The target is Cas2 from Epsilonproteobacteria, a CRISPR-associated endoribonuclease. The site spans helices, strands and loops, mixing hydrophobic side chains with charged ones and exposed backbone.

Target sequence: MKLHDYIICYDISDKKRLVKISKLLEKTAARIQYSIYFYPKVAKECIDDLVEKLNKLINQEEDDIRIYKIDIKNSIHLKSGIDLQNPFVI

The binder is a nanobody of 121 residues, with this starting sequence: EVQLVESGGGVVQPGGSLRLSCAASGFTSNPLVDYWYRQAAGIERELIASIDVGGSADYVDSVKGRFTISRDNSENTMYLQMNSLRAEDTGLYYCAAATYDARRGEVYEYWGQGTLVTVSS

Co-folded model of the target and the binder:
């Protein structure tokens, strides 16, 4: 069984769908930017299940979700001053 | 201090069942993914089952249909139900967990000390 790291990026046009998608992602992954979540060390069935749940929530004509497999060890993180838990940061 | 403590290992006959537990404590944020690994004598540690916070699970082919990973989020405990045990399932079973620190951009891994499972005729 292989484990991979994923970045999940989204652009959702409807407020109700956006709330549902963000709640699903909060349970599953770590938020790293306003509309970007990081899902570390994930097995295939787990990512496939997330994709299935996301597909049930999105509007295929209006919404955009992209999931990228990344190499976190060789990635660069420059220091962040953004506090995503601050209620004034959306 | 972060701790993962396995329990439930023991001696069982082929075809028998065991339930392993992994109690977690000391985490400042809950793990995103939990794992079971096993190690037979003279072999590298093998990842055999994975479960995320949402309950999605995956297994290696050798245990699929016989083992079930589960998680009780209210008890901070993960389980491995092992059915139809075989001699080749003998080994030291470890639980592990992964967390992510978004401020540092780092994945952290934590390991238990292992619980022994012996399947003997």
């Amino acid at each position: 069984m292989k484990l991979h790291d994923y970045i999940i990026c989204y652009d959702i046009s409807d407020k109700k769908r956006l709330v549902k998608i963000s709640k699903l992602l909060e349970k599953t992954a770590a938020r790293i930017q306003y509309s970007i979540y990081f899902y570390p060390k994930v097995a295939k069935e787990c990512i496939d299940d997330l994709v299935e749940k996301l597909n049930k929530l999105i509007n295929q004509e209006e919404d955009d979700i992209r999931i990228y497999k990344i190499d976190i060890k060789n990635s660069i993180h420059l220091k962040s001053g953004i506090d995503l838990q601050n209620p004034f940061v959306i | 201090e972060v701790q993962l403590v396995e329990s439930g290992g023991g001696v069982v006959q082929p075809g028998g069942s065991l339930r392993l537990s992994c109690a977690a404590s000391g985490f400042t944020s809950n793990p995103l993914v939990d794992y079971w690994y096993r190690q037979a004598a003279g072999i590298e540690r093998e990842l055999i089952a994975s479960i995320d916070v949402g309950g999605s699970a995956d297994y290696v082919d050798s245990v699929k249909g016989r083992f079930t990973i589960s998680r009780d989020n209210s008890e901070n405990t993960m389980y491995l139900q092992m059915n139809s045990l075989r001699a080749e399932d003998t080994g030291l079973y470890y639980c592990a967990a992964a967390t992510y620190d978004a401020r540092r951009g780092e994945v952290y891994e934590y390991w238990g000390q292992g619980t022994l499972v012996t399947v003997s005729s």

All structures and binding outcomes here are computed predictions, and none has been measured. Residues are numbered sequentially along each chain, not by an antibody scheme. Each mutant is made from the running best, initially the starting design, and its substitutions are carried forward only if it ranks higher.

Which way does binding move with D58L in CDR2 and G105L in CDR3? Downward, the prediction says. Binder Asp58 originally rests against target Met1, Ala43 and Glu45 and hydrogen-bonds to the backbone of Lys44 and Glu45, while the backbone of binder Gly105 bonds to target His77. The mutant has no reliable pose. Leucine cannot supply aspartate's hydrogen bonds, but either substitution could be responsible.

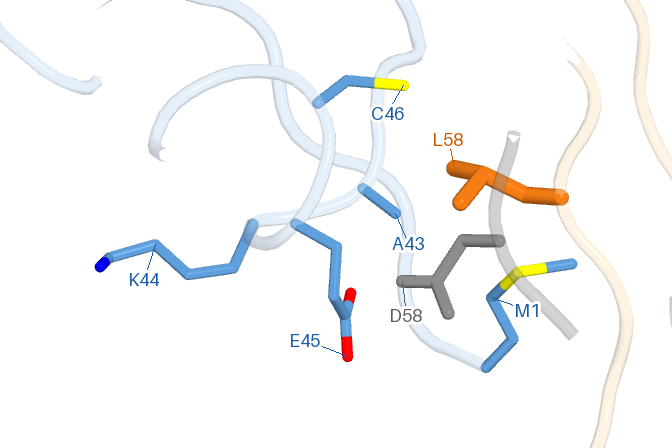
D58L near target Met1, Ala43, Lys44 and Glu45, with the old side chain gray, the new one orange and target residues blue. Each close-up shows one of several predicted models, with close polar atoms joined by dashes; only those that persist from model to model count as bonds in the text.

How would you characterise the outcome of G105I alone? Predicted binding is about unchanged. Position 105 trades its backbone hydrogen bond to target His77 for packing against target Ile72. Binder Arg103 picks up a backbone bond to that histidine and binder Val107 meets target Pro40, so the loop seems to compensate.

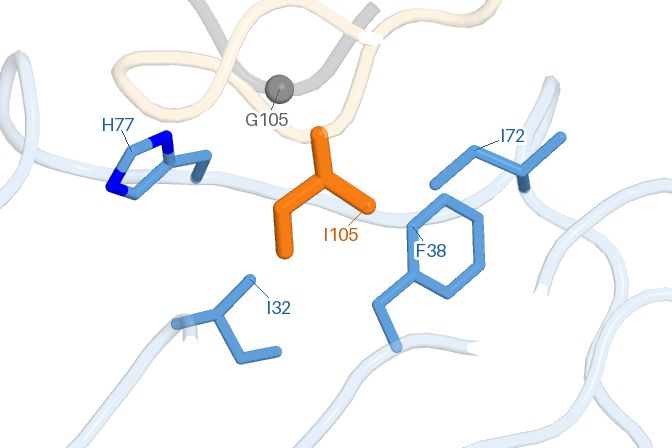
G105I near target Ile32, Phe38, Ile72 and His77.

Is the CDR2 mutant with S50Y and D52Y a weaker or stronger partner? Weaker, by prediction. Binder Ser50 only grazes target Met1, Ala43 and Cys46, whereas binder Asp52 packs against target Tyr39 and hydrogen-bonds to it. Two large rings may crowd this area, although the mutant cannot be placed with confidence.

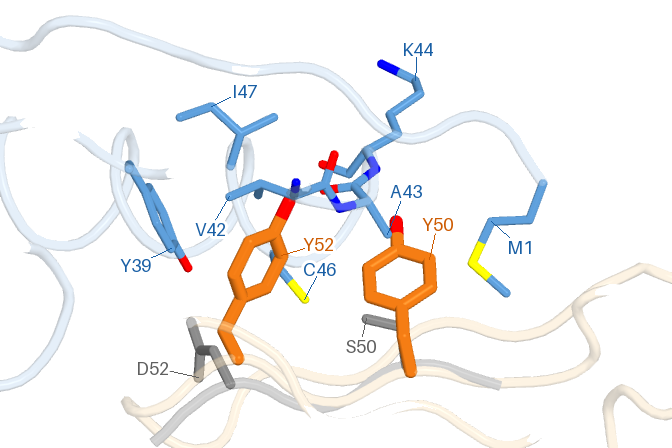
S50Y and D52Y, laid onto the earlier design's pose, near target Met1, Tyr39, Ala43 and Cys46.

Can you tell what L32F in CDR1, together with S50Y, does to the binder? It gives a weaker predicted binder. Binder Leu32 lies against target Ala29 and Pro40 beforehand, and the mutant's pose is uncertain. S50Y is shared with the previous mutant, which makes it a suspect, but neither pair isolates it.

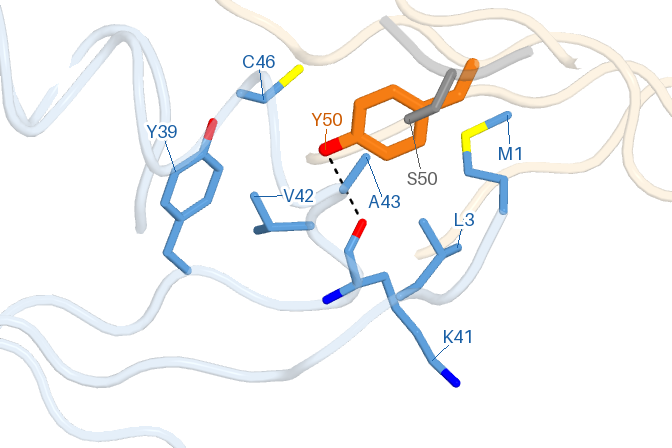
S50Y near target Met1, Leu3, Ala43 and Cys46.

In which direction, if any, does A57N in CDR2 shift binding? There is no clear shift in the prediction. Alanine and asparagine both just brush target Glu45 and Cys46, which suggests that this side chain contributes little.

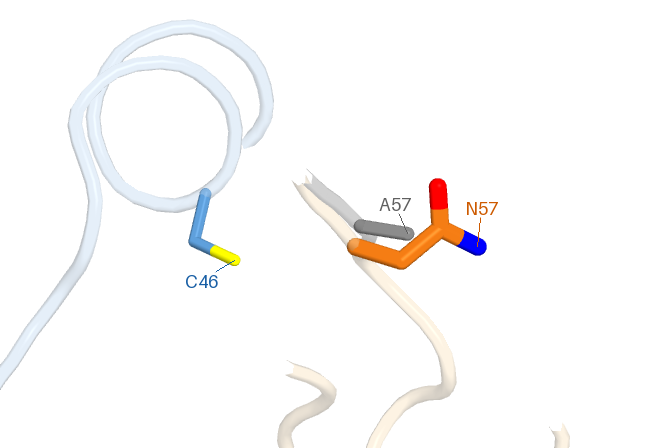
A57N beside target Cys46.

What is the binding outcome of V53M in CDR2? Predicted binding is greatly improved, and this mutant becomes the running best. Binder Val53 scarcely reaches target Lys27, while methionine packs against both Lys27 and Thr28. Its longer, flexible side chain probably spans a gap to the nonpolar parts of these polar residues.

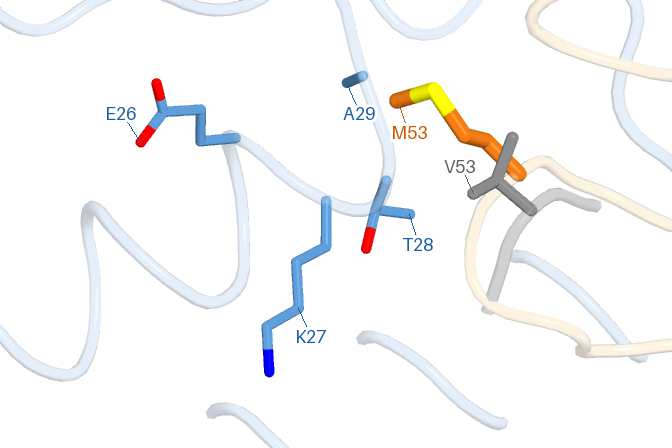
V53M near target Glu26, Lys27, Thr28 and Ala29.

Does D58Y make a weaker or stronger partner? A weaker one, as modelled. Tyrosine keeps the packing against target Met1, Ala43 and Glu45 but loses the hydrogen bonds to the backbone of Lys44 and Glu45. Binder Ser56 also loses its packing with target Cys46. A carboxylate suits the exposed backbone NH groups at the start of a helix, and added bulk is apparently no replacement.

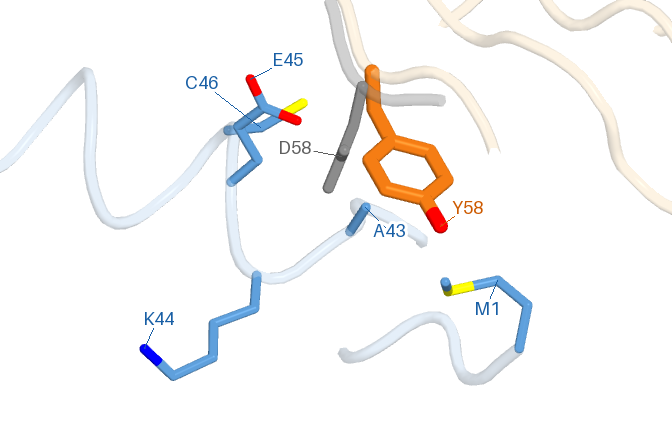
D58Y near target Met1, Ala43, Lys44 and Glu45.

Can you say how V33T in CDR1 affects the binder? It is predicted to weaken binding. Binder Val33 lightly touches target Pro40, Lys41 and Val42, and threonine brushes only the first two. Binder Met53 also loses its packing against target Thr28. Since the shapes are similar, the added polarity may unsettle the loops, but the direct contacts explain little.

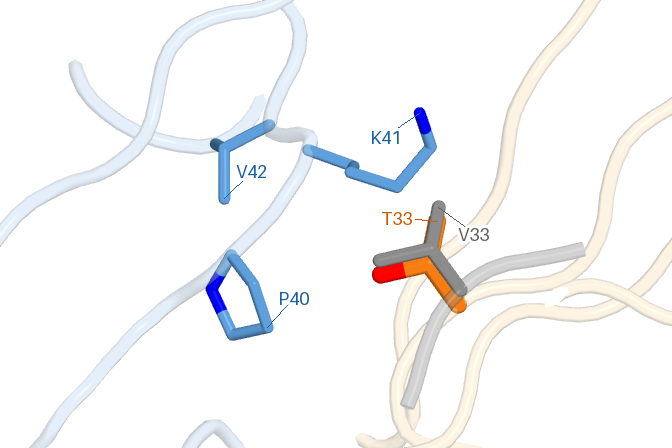
V33T near target Pro40, Lys41 and Val42.

Which way does binding go with S56G in CDR2? Sharply downward in the prediction. Binder Ser56 sits against target Cys46 and Asp49 and hydrogen-bonds to the latter, while the mutant has no dependable pose. Glycine removes the hydroxyl and loosens the backbone, and either effect could matter.

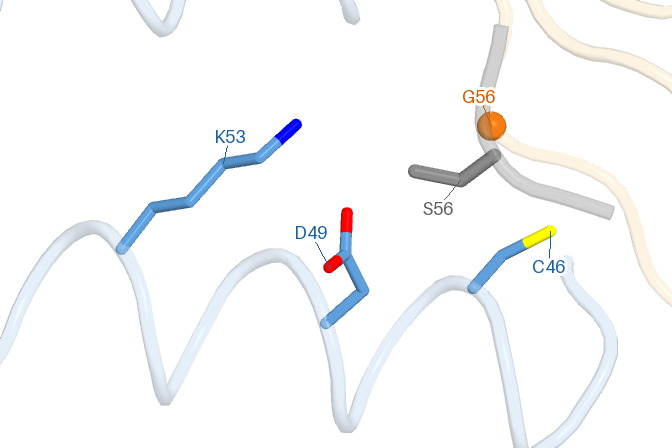
S56G near target Cys46, Asp49 and Lys53.

How would you describe binding after S56R, combined with R104K in CDR3? It is predicted to be severely impaired. Binder Arg56 keeps serine's packing partners and adds target Leu50, a hydrogen bond to Thr28 and a salt bridge with Asp49. However, it approaches the positive target Lys53, and binder Asp58 now lies near the negative target Glu45. Binder position 104 keeps its backbone bond to target His77. Repulsion may outweigh the new contacts, though the two substitutions are not separated.

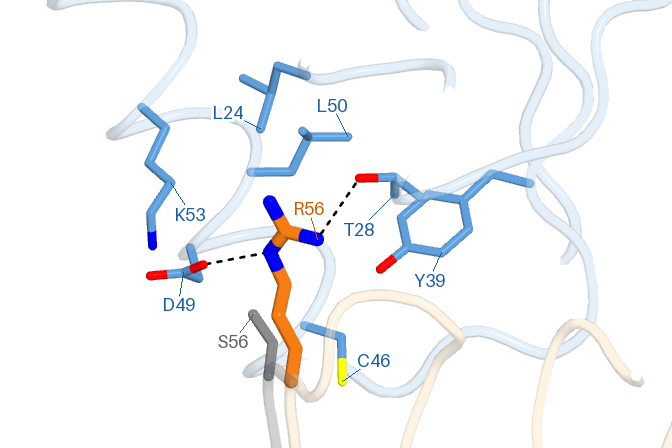
S56R near target Thr28, Cys46, Asp49, Leu50 and Lys53.

Is the CDR1 mutant Y35T a weaker or stronger partner? Far weaker, by prediction. Binder Tyr35 packs against target Leu3 and hydrogen-bonds to the backbone of target Lys41, whereas threonine hardly reaches Leu3 and makes no such bond. Binder Val33 gains packing with target Lys41, but binder Leu32 loses target Ala29. Threonine is probably too short to fill the space.

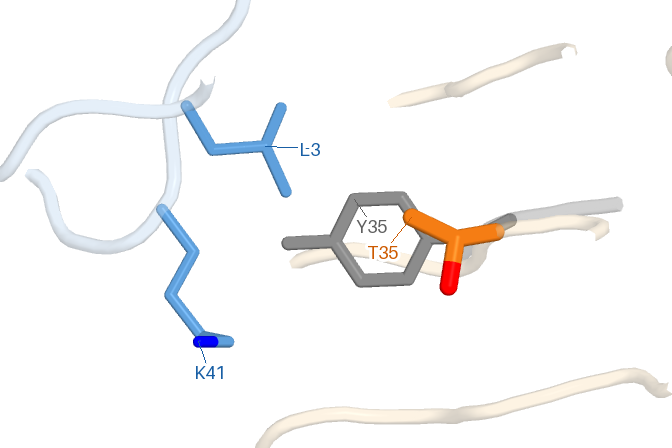
Y35T near target Leu3 and Lys41.

Can you tell what A98L in CDR3 does to binding? It gives a much weaker predicted binder. In the running best, binder Ala98 only skims target Lys41. With leucine there is no trustworthy pose, so a lack of room is a plausible but unconfirmed explanation.

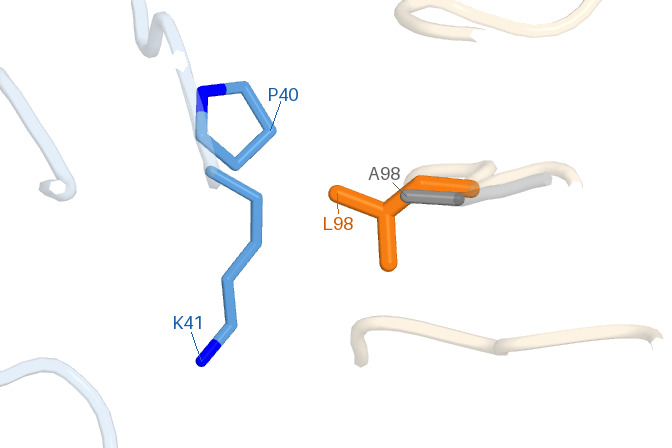
A98L near target Pro40 and Lys41.

In which direction does Y35L move binding? Upward in the prediction, so Y35L joins V53M in the running best. Leucine keeps the packing against target Leu3 without tyrosine's hydrogen bond. Binder Leu32 gains target Ala30, and binder Val33 packs against target Lys41 as binder Val107 leaves it. Taken with Y35T, this suggests that hydrophobic reach matters more here than the hydrogen bond.

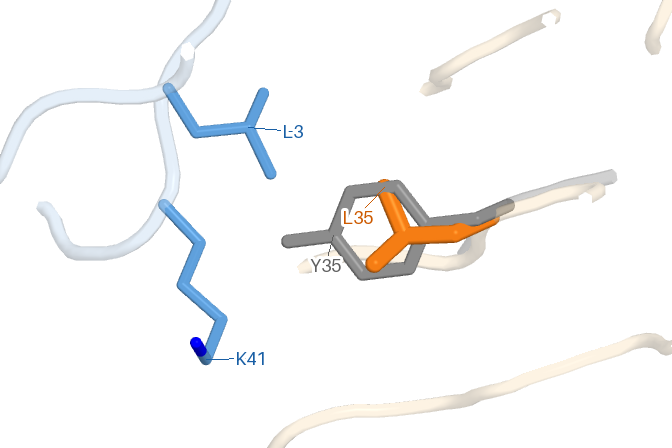
Y35L near target Leu3 and Lys41.

What outcome follows from Y100I and G105Q, both in CDR3? Predicted binding is heavily impaired. Binder Tyr100 covers target Ala30, Ile32 and Phe38, while binder Gly105 by now only grazes target Ile72 and His77. Losing a broad aromatic ring from that hydrophobic patch is a reasonable explanation, but the pose is unresolved and glutamine may contribute.

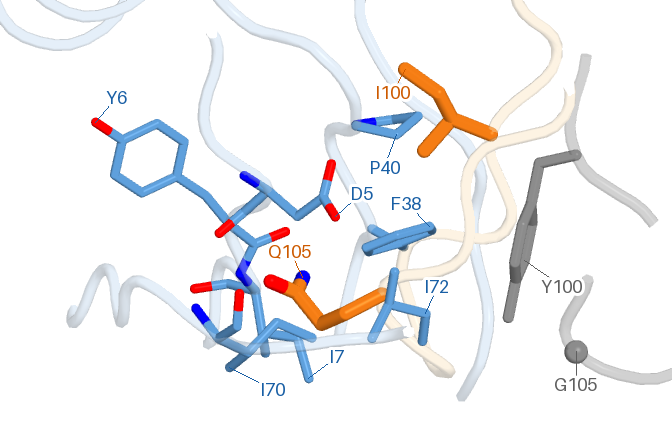
Y100I and G105Q, laid onto the earlier design's pose, near target Ile7, Phe38, Pro40 and Ile72.

Do D34M in CDR1 and V107L in CDR3 make a weaker or stronger partner? Stronger, as computed, and both enter the running best. Binder position 107 moves its packing from target Phe38 to Pro40, while position 34 has no consistent target contact before or after. Leucine may fit the proline ring well, or methionine may help from within the nanobody. The gain cannot be assigned to either alone.

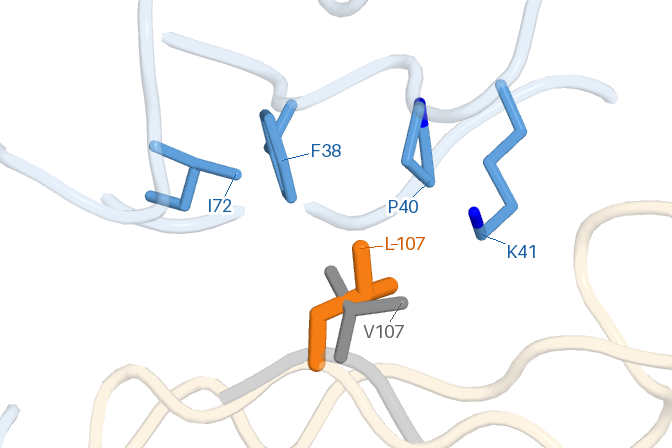
V107L near target Phe38, Pro40, Lys41 and Ile72.

Can you say how S56T changes the binder's strength? The two are predicted to be about equivalent, so serine stays. Threonine preserves the hydrogen bond to target Asp49 and the packing with Cys46 and Asp49. It also reaches target Glu45, and binder Asp52 gains target Cys46, without evident benefit. Alongside the glycine and arginine mutants, this points to a preference for a small hydroxyl side chain.

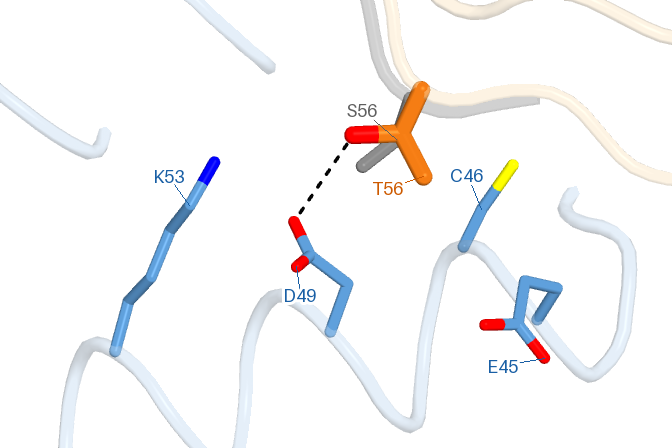
S56T near target Glu45, Cys46, Asp49 and Lys53.

Which way does binding shift with S50F and Y59F in CDR2? Steeply downward, the prediction says. Binder position 59 just brushes target Met1 either way. Where serine made only glancing contacts, binder Phe50 presses against target Met1, Leu3, Val42, Ala43 and Cys46, and binder Asp52 gains target Thr28. Yet binder Leu35 loses target Leu3, and binder Ser56 loses both its bond and its packing with target Asp49. The ring may displace useful neighbours, consistent with both S50Y mutants, although position 50 is never changed alone.

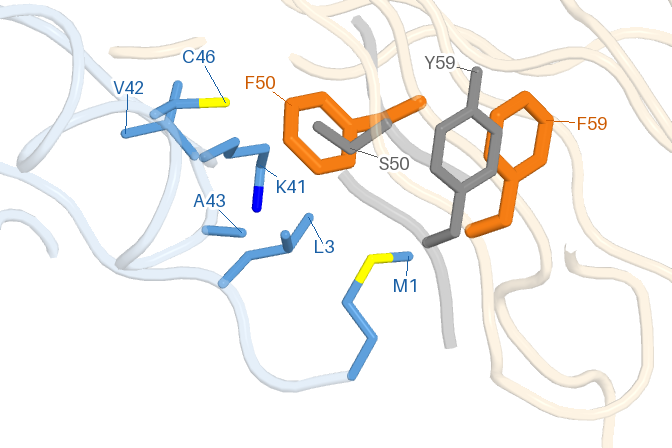
S50F and Y59F near target Met1, Leu3, Val42, Ala43 and Cys46.

How would you characterise the outcome of L32T in CDR1? Predicted binding is impaired. Binder Leu32 packs against target Ala29, Ala30 and Pro40, and threonine retains only Pro40. A shorter, more polar side chain probably covers this nonpolar surface less well.

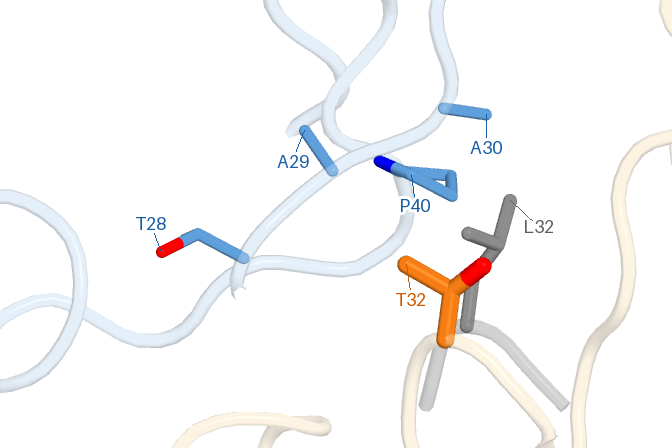
L32T near target Thr28, Ala29, Ala30 and Pro40.

The best design in the series carries D34M, Y35L, V53M and V107L. It ranks far above the start in predicted binding, and its interface is modelled with confidence.

Final sequence: EVQLVESGGGVVQPGGSLRLSCAASGFTSNPLVMLWYRQAAGIERELIASIDMGGSADYVDSVKGRFTISRDNSENTMYLQMNSLRAEDTGLYYCAAATYDARRGELYEYWGQGTLVTVSS

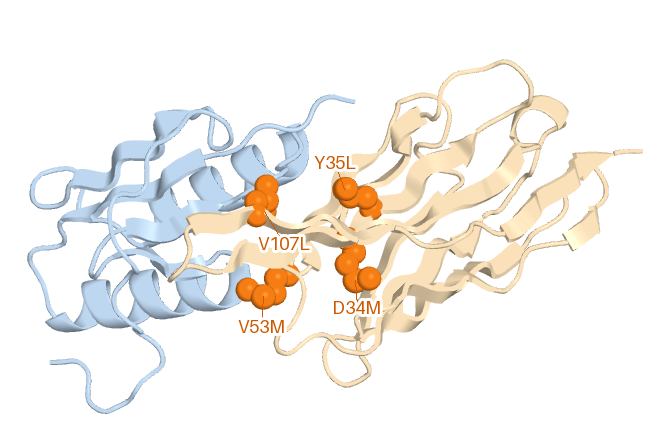
The final complex, with the target pale blue, the binder pale orange and the side chains of D34M, Y35L, V53M and V107L as orange spheres.

Against this target, the predictions favor hydrophobic side chains long enough to reach their partners: binder Met53 on target Lys27 and Thr28, binder Leu35 on target Leu3, and binder Leu32 on target Ala29, Ala30 and Pro40. They prefer valine to threonine at binder position 33 and favor binder Met34 and Leu107 as a pair. They also support keeping the aromatic binder Tyr100 over target Ala30, Ile32 and Phe38, although that evidence comes from a double mutant.

The favored polar groups are compact: aspartate at binder position 58 for the backbone of target Lys44 and Glu45, and serine or threonine at 56 for target Asp49. The final model also pairs binder Asp52 with target Tyr39, binder Glu109 with target Lys41, binder Arg103 with target Asp83, and the CDR3 backbone with target His77, though their individual worth is not established. The predictions advise against aromatic bulk at binder positions 50 and 58, leucine at 98, threonine at 32 or 35, and glycine or probably arginine at 56. Extra packing appears most useful when it leaves the hydrogen bonds of binder positions 56 and 58 intact.